# Designing a minibinder against PemK

The target is the growth inhibitor PemK from Pseudomonadota, the toxin of a bacterial toxin–antitoxin pair. Its binding site spans several strands and a neighbouring helix, which a 63-residue minibinder meets with its own third strand and helix.

Target sequence: MALPTPAPGLVISYAYLWRDQAGAGAEEGRKDRPCAIVLTTRDDEGDTVVYVAPITHSRPEGDHTAVALPPGVKRRLGLDAAASWIITRELNRFVWPGYDLRPVSRDKPDVFAWGFLPVELLEAVKRAVAAHQRAKRLRAVDRG

Starting binder: RRRIRVRARLRLRPDGRVIIIFDVELLDGGIVTRYRVVSEFDAERVTPADIELLYFAALQRLR

Computed backbone of the complex, before any changes:
Amino acid sequence: MALPTPAPGLVISYAYLWRDQAGAGAEEGRKDRPCAIVLTTRDDEGDTVVYVAPITHSRPEGDHTAVALPPGVKRRLGLDAAASWIITRELNRFVWPGYDLRPVSRDKPDVFAWGFLPVELLEAVKRAVAAHQRAKRLRAVDRG
Amino acid sequence: RRRIRVRARLRLRPDGRVIIIFDVELLDGGIVTRYRVVSEFDAERVTPADIELLYFAALQRLR
């Protein structure tokens, strides 16, 4: 099966590495999670580089920029019913497809993405990430 | 001392896509490093946030 074409808004299954854990020396994410692509670029060598924001069930205390996923969006994508937020103050970056891309489930070993965020939700995420960049607080963990 | 120059260029394609190119030049201790970061967007939907994120990406090679 062919891998999906990476594009902003695509929600992929990815072994995301949190900035705090990377700062403590971790080299691998603890679990797979949905992540939203916010940007793709090409470098001089022709590689596609992807930047992803993580989706979590942990209510973000003190982070008012996190974007809640509406329950209807979660149902349409096939995500679980638990409340979820897109975290916008940190990213992972990697060369597509990378070693941390994961199947969405054991039953679907050739499926790596749930689908696209609605445009308005993606725009809200991008605005929040860009605000962190303007404030010089945005960080990206490089996964390779 | 480090000196960084960043230049942005846009190319509109016939298919309604816009290519945004950031050329980065770093001067550090007499050594010049040059590289390029490129992204492509639907011209009708590209926003200032997209450009700000592309700029962030351009600076990641300097870390």

All structures and outcomes here come from computation, not from measurements of binding. Mutations always refer to the binder, and each round is built on and compared with the best design so far.

## Round 1

What do V38T, F41Y and R61S do to the starting binder?

Result: They are predicted to be neutral and are not kept. Strand position 38 retains its backbone hydrogen bond to target R42, an interaction open to either side chain. In the helix, S61 gains a hydrogen bond to target R93, while Y41 largely loses phenylalanine's packing against target L39, so gains and losses may cancel.

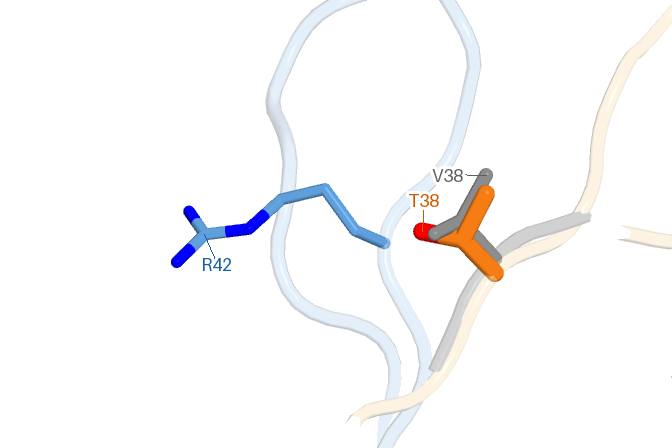
V38T beside target R42, with the old side chain gray, the new one orange and target residues blue. Throughout, dashed lines are the polar contacts of just the one model drawn; some don't hold up in repeat predictions, and the text doesn't count them.

## Round 2

How does the binder fare with Y55F, R61F and R63K?

Result: It is a poorer predicted binder, so the start stands. Position 63 no longer holds a positive charge close to target R139, but all three new side chains only graze the target. Binder Q60 also loses its packing on target Y51, though that happens in round 1 without a penalty, so the cause is unclear.

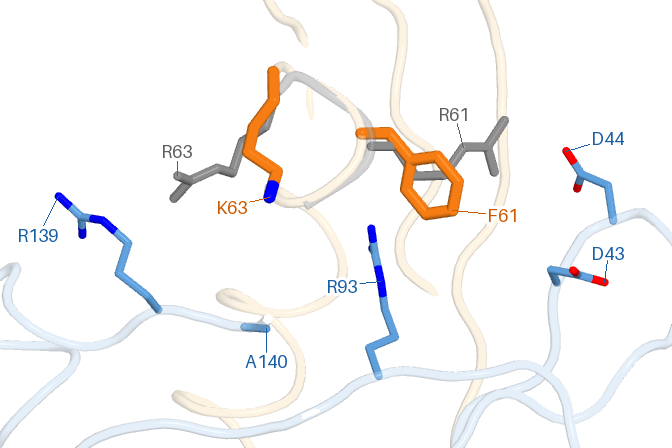
R63K and R61F with target D43, D44, R93, R139 and A140.

## Round 3

What follows from L54F, A57L and Q60P in the helix?

Result: They are predicted to impair binding severely and are dropped. F54 reaches target T41, and L57 adds target L39 and L91 to alanine's contact with Y51. However, P60 loses glutamine's contacts, and binder F56 slips off target Y51, L138 and R139. Proline may distort the helix, or the added bulk may displace it.

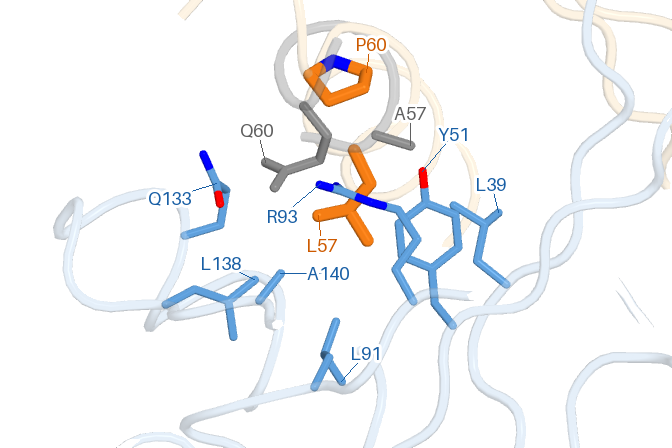
A57L and Q60P with target L39, Y51, L91 and R93.

## Round 4

What is the effect of R36Y, V38T and L54V?

Result: The set is predicted to improve binding and becomes the best design so far. Y36 packs on target D44 and pairs with it backbone to backbone, plausibly extending the strand pairing that T38 maintains. V54 stays peripheral, while binder L53 gains target L39 and A130, and binder R61 forms a salt bridge with D44. No single mutation can be credited.

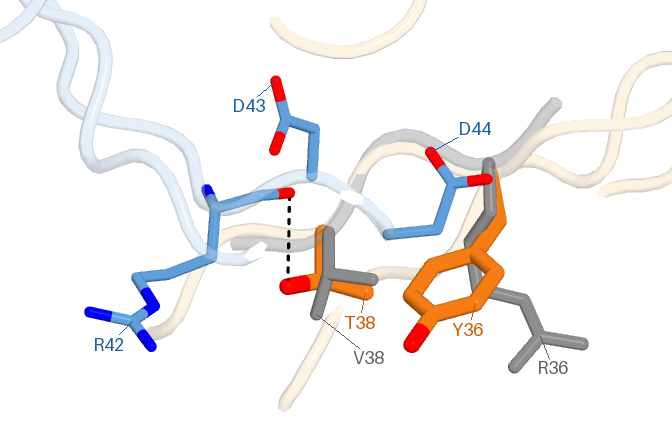
R36Y and V38T with target R42, D43 and D44.

## Round 5

What happens with Y35A, Y36R and R61Y?

Result: This is a better predicted binder, and all three are carried forward. Y61 trades salt bridges with target D44 and E45 for packing and hydrogen bonds with target D43 and R93, a pair that plausibly suits tyrosine's ring and hydroxyl. The restored R36 keeps the backbone pairing with D44 and adds another hydrogen bond. Position 35 remains marginal.

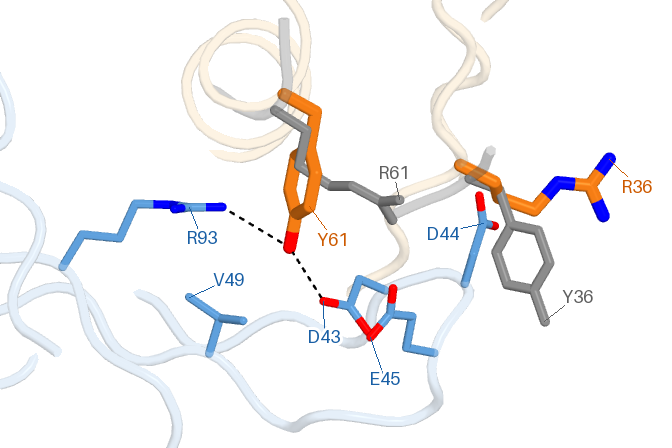
R61Y and Y36R with target D43, D44, E45 and R93.

## Round 6

How do V37A, L59P and Q60R affect the design?

Result: They are predicted to be highly damaging and are set aside. A37 loses valine's packing on target T41, and R60 puts a positive charge beside target R93. Position 59 makes little contact, but proline there may disrupt the helix, and binder E52 loses its salt bridge to target R134.

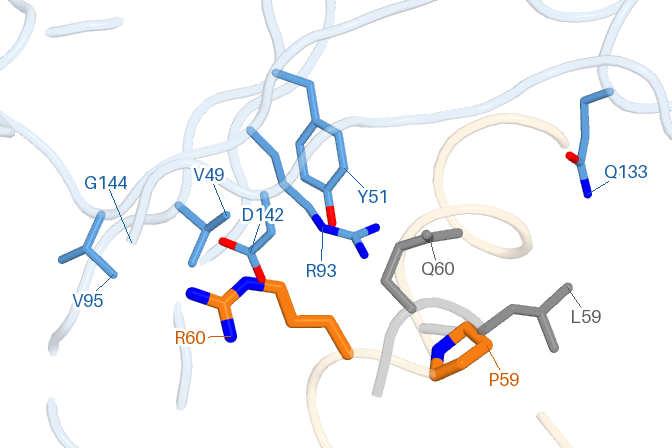
Q60R and L59P with target V49, R93 and Q133.

## Round 7

What comes of E52N, F56D and Y61N?

Result: They are predicted to diminish binding sharply and are not kept. No reliable pose emerges, so the new contacts are unknown. The original F56 nestles among target Y51, Q133, L138, R139 and A140, a surface that a small, charged aspartate probably suits poorly. The two asparagines also replace a salt-bridging glutamate and a well-connected tyrosine.

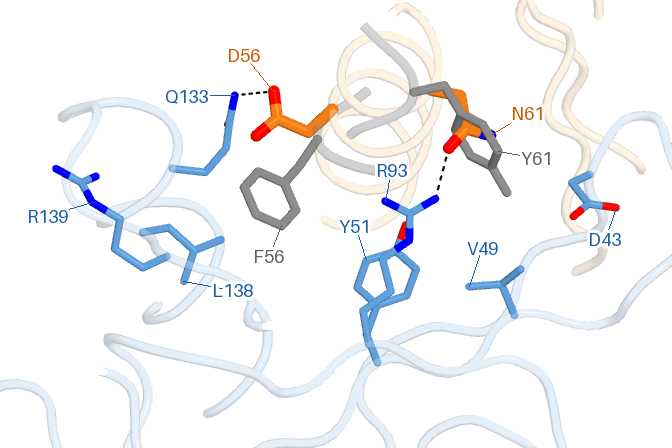
F56D and Y61N with target D43, Y51, R93, Q133 and L138.

## Round 8

How does the design respond to R36K, V37Y and F56L?

Result: It becomes a much poorer predicted binder and is discarded. K36 keeps the backbone pairing with target D44, and Y37 still packs on target T41. L56 retains only target Q133 and L138, suggesting that leucine cannot span the surface the ring covers. Binder Y61 also loses target D43.

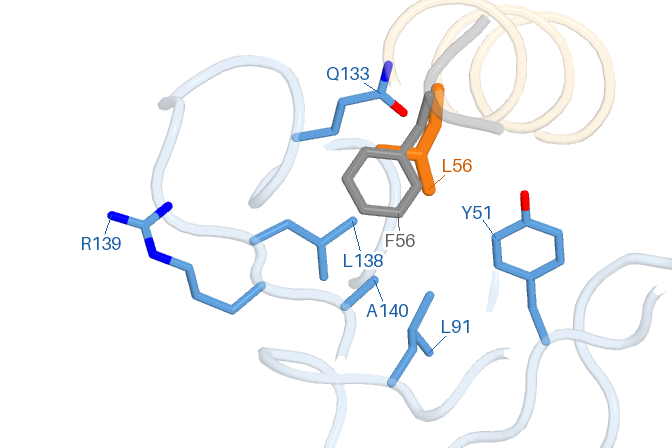
F56L with target Y51, Q133, L138, R139 and A140.

## Round 9

What do R36E, L53K and V54I bring?

Result: The trio is predicted to be strongly deleterious and is dropped. The complex cannot be modelled with confidence. L53 normally packs on target L39, K126, V129 and A130, so lysine would bring charge into a largely nonpolar patch beside another lysine. E36 could also repel target D44.

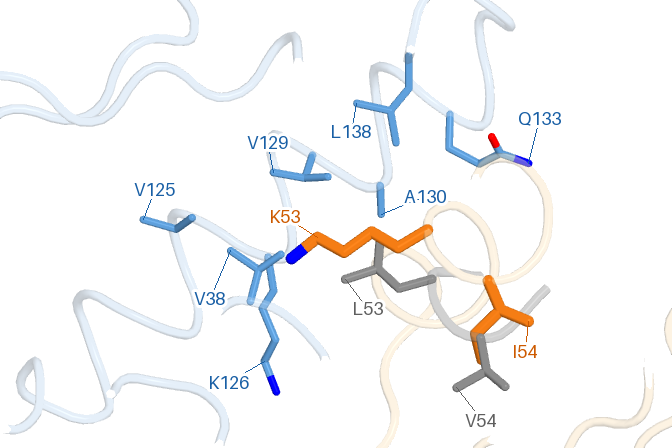
L53K and V54I laid onto the earlier design's pose, with target K126, V129 and A130.

## Round 10

What is the outcome of R34Q, L53R and Y55L?

Result: They are predicted to impair binding greatly and are rejected. The binder's placement is uncertain. Positions 34 and 55 only skim the target beforehand, which makes the positive charge at 53 the likeliest cause, in line with round 9.

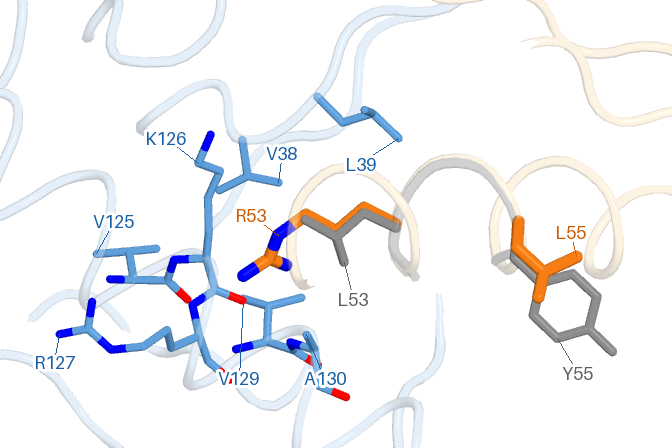
L53R and Y55L laid onto the earlier design's pose, with target L39, K126, V129 and A130.

## Round 11

Where do A35E, R45L and D50R leave the design?

Result: It is a far poorer predicted binder and is not retained. Without a dependable pose, only the old contacts offer clues. R50 replaces the salt-bridge partner of target K126 with a like charge, E35 may sit near acidic target D44, and L45 alters the loop residue resting on target V119.

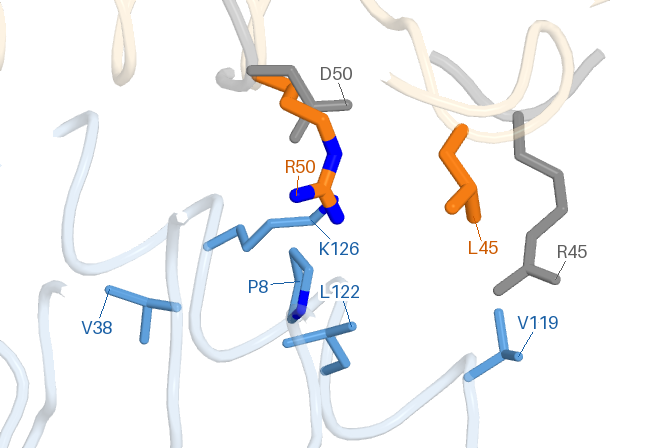
R45L and D50R laid onto the earlier design's pose, with target V119 and K126.

## Round 12

What happens when R36Y, T38Y and F56L are combined?

Result: Together they are predicted to be very damaging and are dropped. Both tyrosines pack on the target, but the backbone bonds to target D44 and R42 disappear, suggesting that side-chain packing is a poor substitute for strand pairing. L56 again loses target Y51, R139 and A140.

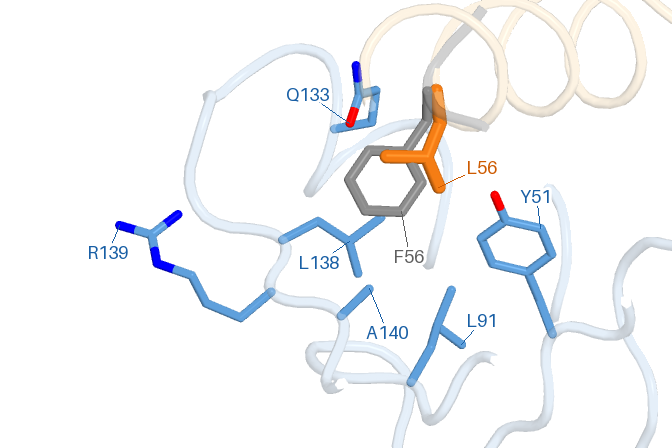
F56L with target Y51, L91, Q133, L138 and A140.

## Round 13

How do R36W, S39V and F56L fare?

Result: They are predicted to diminish binding greatly and are not adopted. W36 preserves the pairing with target D44, but V39 lacks serine's hydroxyl and loses the hydrogen bond to target T40's backbone. L56 keeps target Y51 this time, yet still misses R139 and A140.

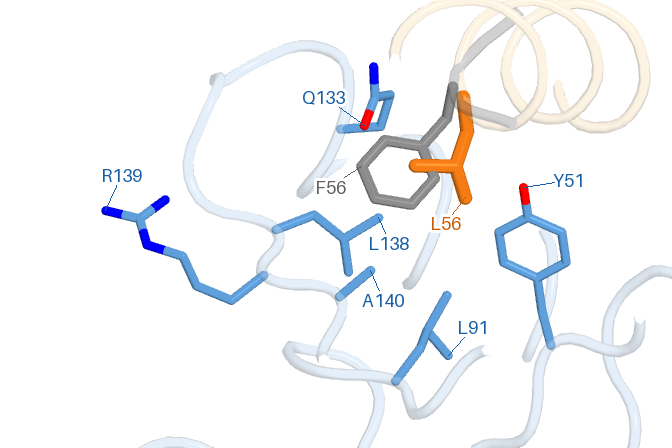
F56L among target Y51, Q133, L138, R139 and A140.

## Round 14

What do E52W, Y55S and Q60I change?

Result: They are predicted to impair binding and are not kept. W52 adds packing on target Q133 but forfeits the salt bridge with target R134, while S55 stays peripheral. I60 still packs on target R93, but binder Y61 loses its hydrogen bonds to D43 and R93. The extra nonpolar contact apparently fails to offset these polar losses.

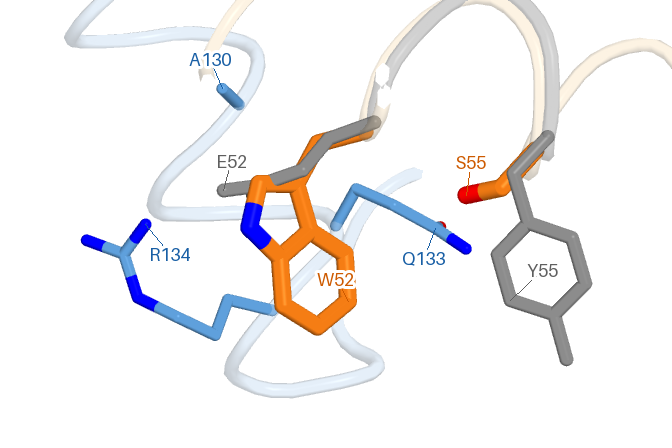
E52W and Y55S with target A130, Q133 and R134.

## Round 15

What effect do A35N, E52Q and F56L have?

Result: They are predicted to be severely deleterious and are discarded. N35 remains marginal, uncharged Q52 touches target R134 without a salt bridge, and L56 holds only target Q133 and L138. Every variant carrying F56L fares much worse, which implicates it, although it is never tested alone.

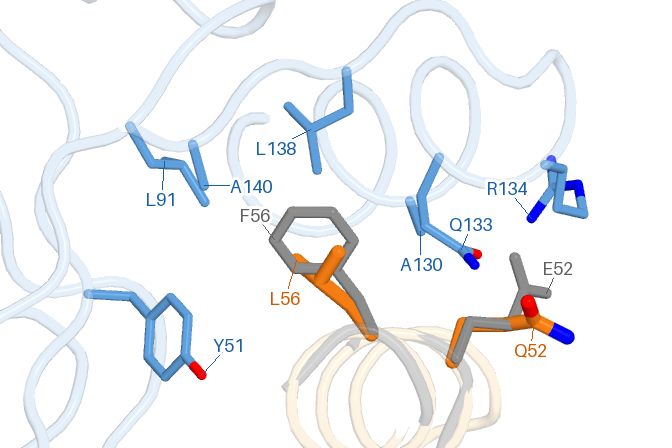
F56L and E52Q with target Y51, Q133, R134 and L138.

## Round 16

How does the binder respond to A49W, D50Y and Q60L?

Result: It is a much poorer predicted binder and is set aside. No trustworthy pose is found. A49 originally packs on target K126, where tryptophan may not fit, and Y50 cannot reproduce aspartate's salt bridge with that lysine. The role of L60 is unclear.

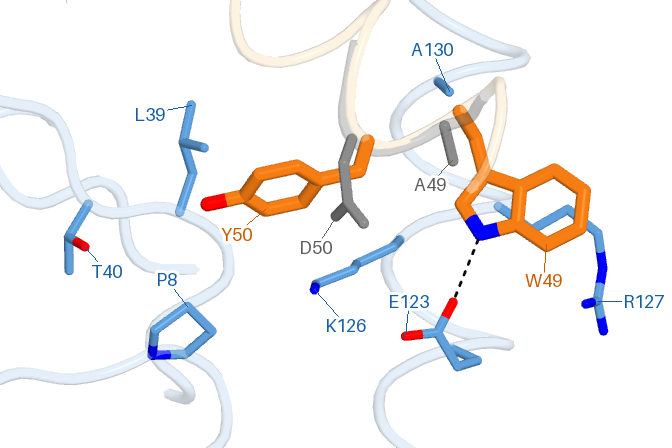
A49W and D50Y with target E123, K126, R127 and A130.

## Round 17

What follows from V37E, F56H and Y61D?

Result: They are predicted to be highly damaging and are dropped. H56 keeps most of phenylalanine's contacts and hydrogen-bonds to target Q133, while D61 forms a salt bridge with target R93 but loses D43. E37 takes over the backbone bond to target R42 from binder T38, suggesting a shifted strand whose cost may outweigh these gains.

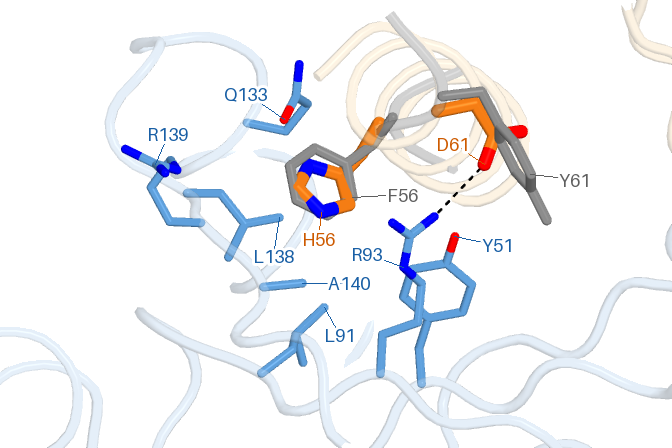
F56H and Y61D with target Y51, R93, Q133, L138 and R139.

## Round 18

What do V54Y, A57E and Y61F do?

Result: They are predicted to impair binding heavily and are rejected. The pose is too uncertain to interpret. E57 would put a charge where alanine packs on target Y51, Y54 may crowd the interface, and F61 lacks the hydroxyl available for bonding to target D43 and R93.

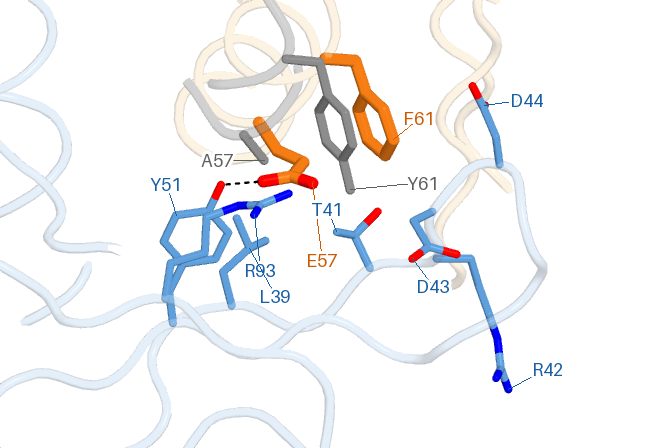
A57E and Y61F with target D43, Y51 and R93.

## What PemK wants from a binder

The best design overall comes from round 5. It carries Y35A, V38T, L54V and R61Y and is a better predicted binder than the start, with a confidently modelled interface.

Final binder: RRRIRVRARLRLRPDGRVIIIFDVELLDGGIVTRARVTSEFDAERVTPADIELVYFAALQYLR

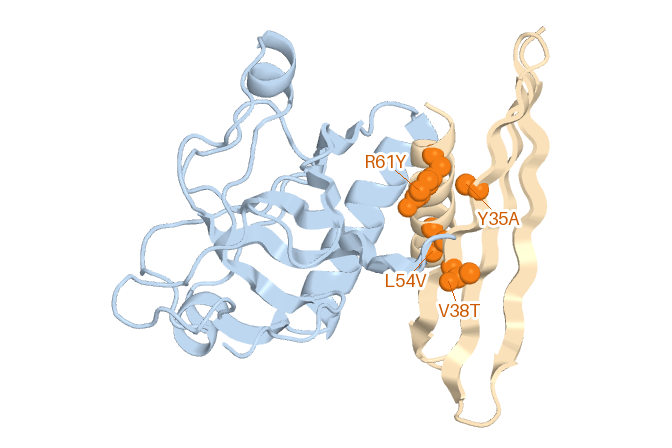
The final complex, with the target pale blue, the binder pale orange and side chains that differ from the start as orange spheres.

Because the mutations come in groups, individual preferences are inferences. Along the binder's strand, the predictions favor backbone pairing of positions 36 and 38 with target D44 and R42, valine at 37 against target T41, and a serine at 39 bonding to target T40.

On the helix, they favor a nonpolar leucine at 53 against target L39, V129 and A130, and phenylalanine at 56 across target Y51, L138 and A140, with small alanines at 49 and 57. Acidic residues at 50 and 52 complement target K126 and R134, and tyrosine at 61 bridges target D43 and R93.

The predictions disfavor proline in the helix, positive charge at 50, 53 or 60, smaller side chains at 56, and added bulk that comes at the expense of strand pairing or salt bridges.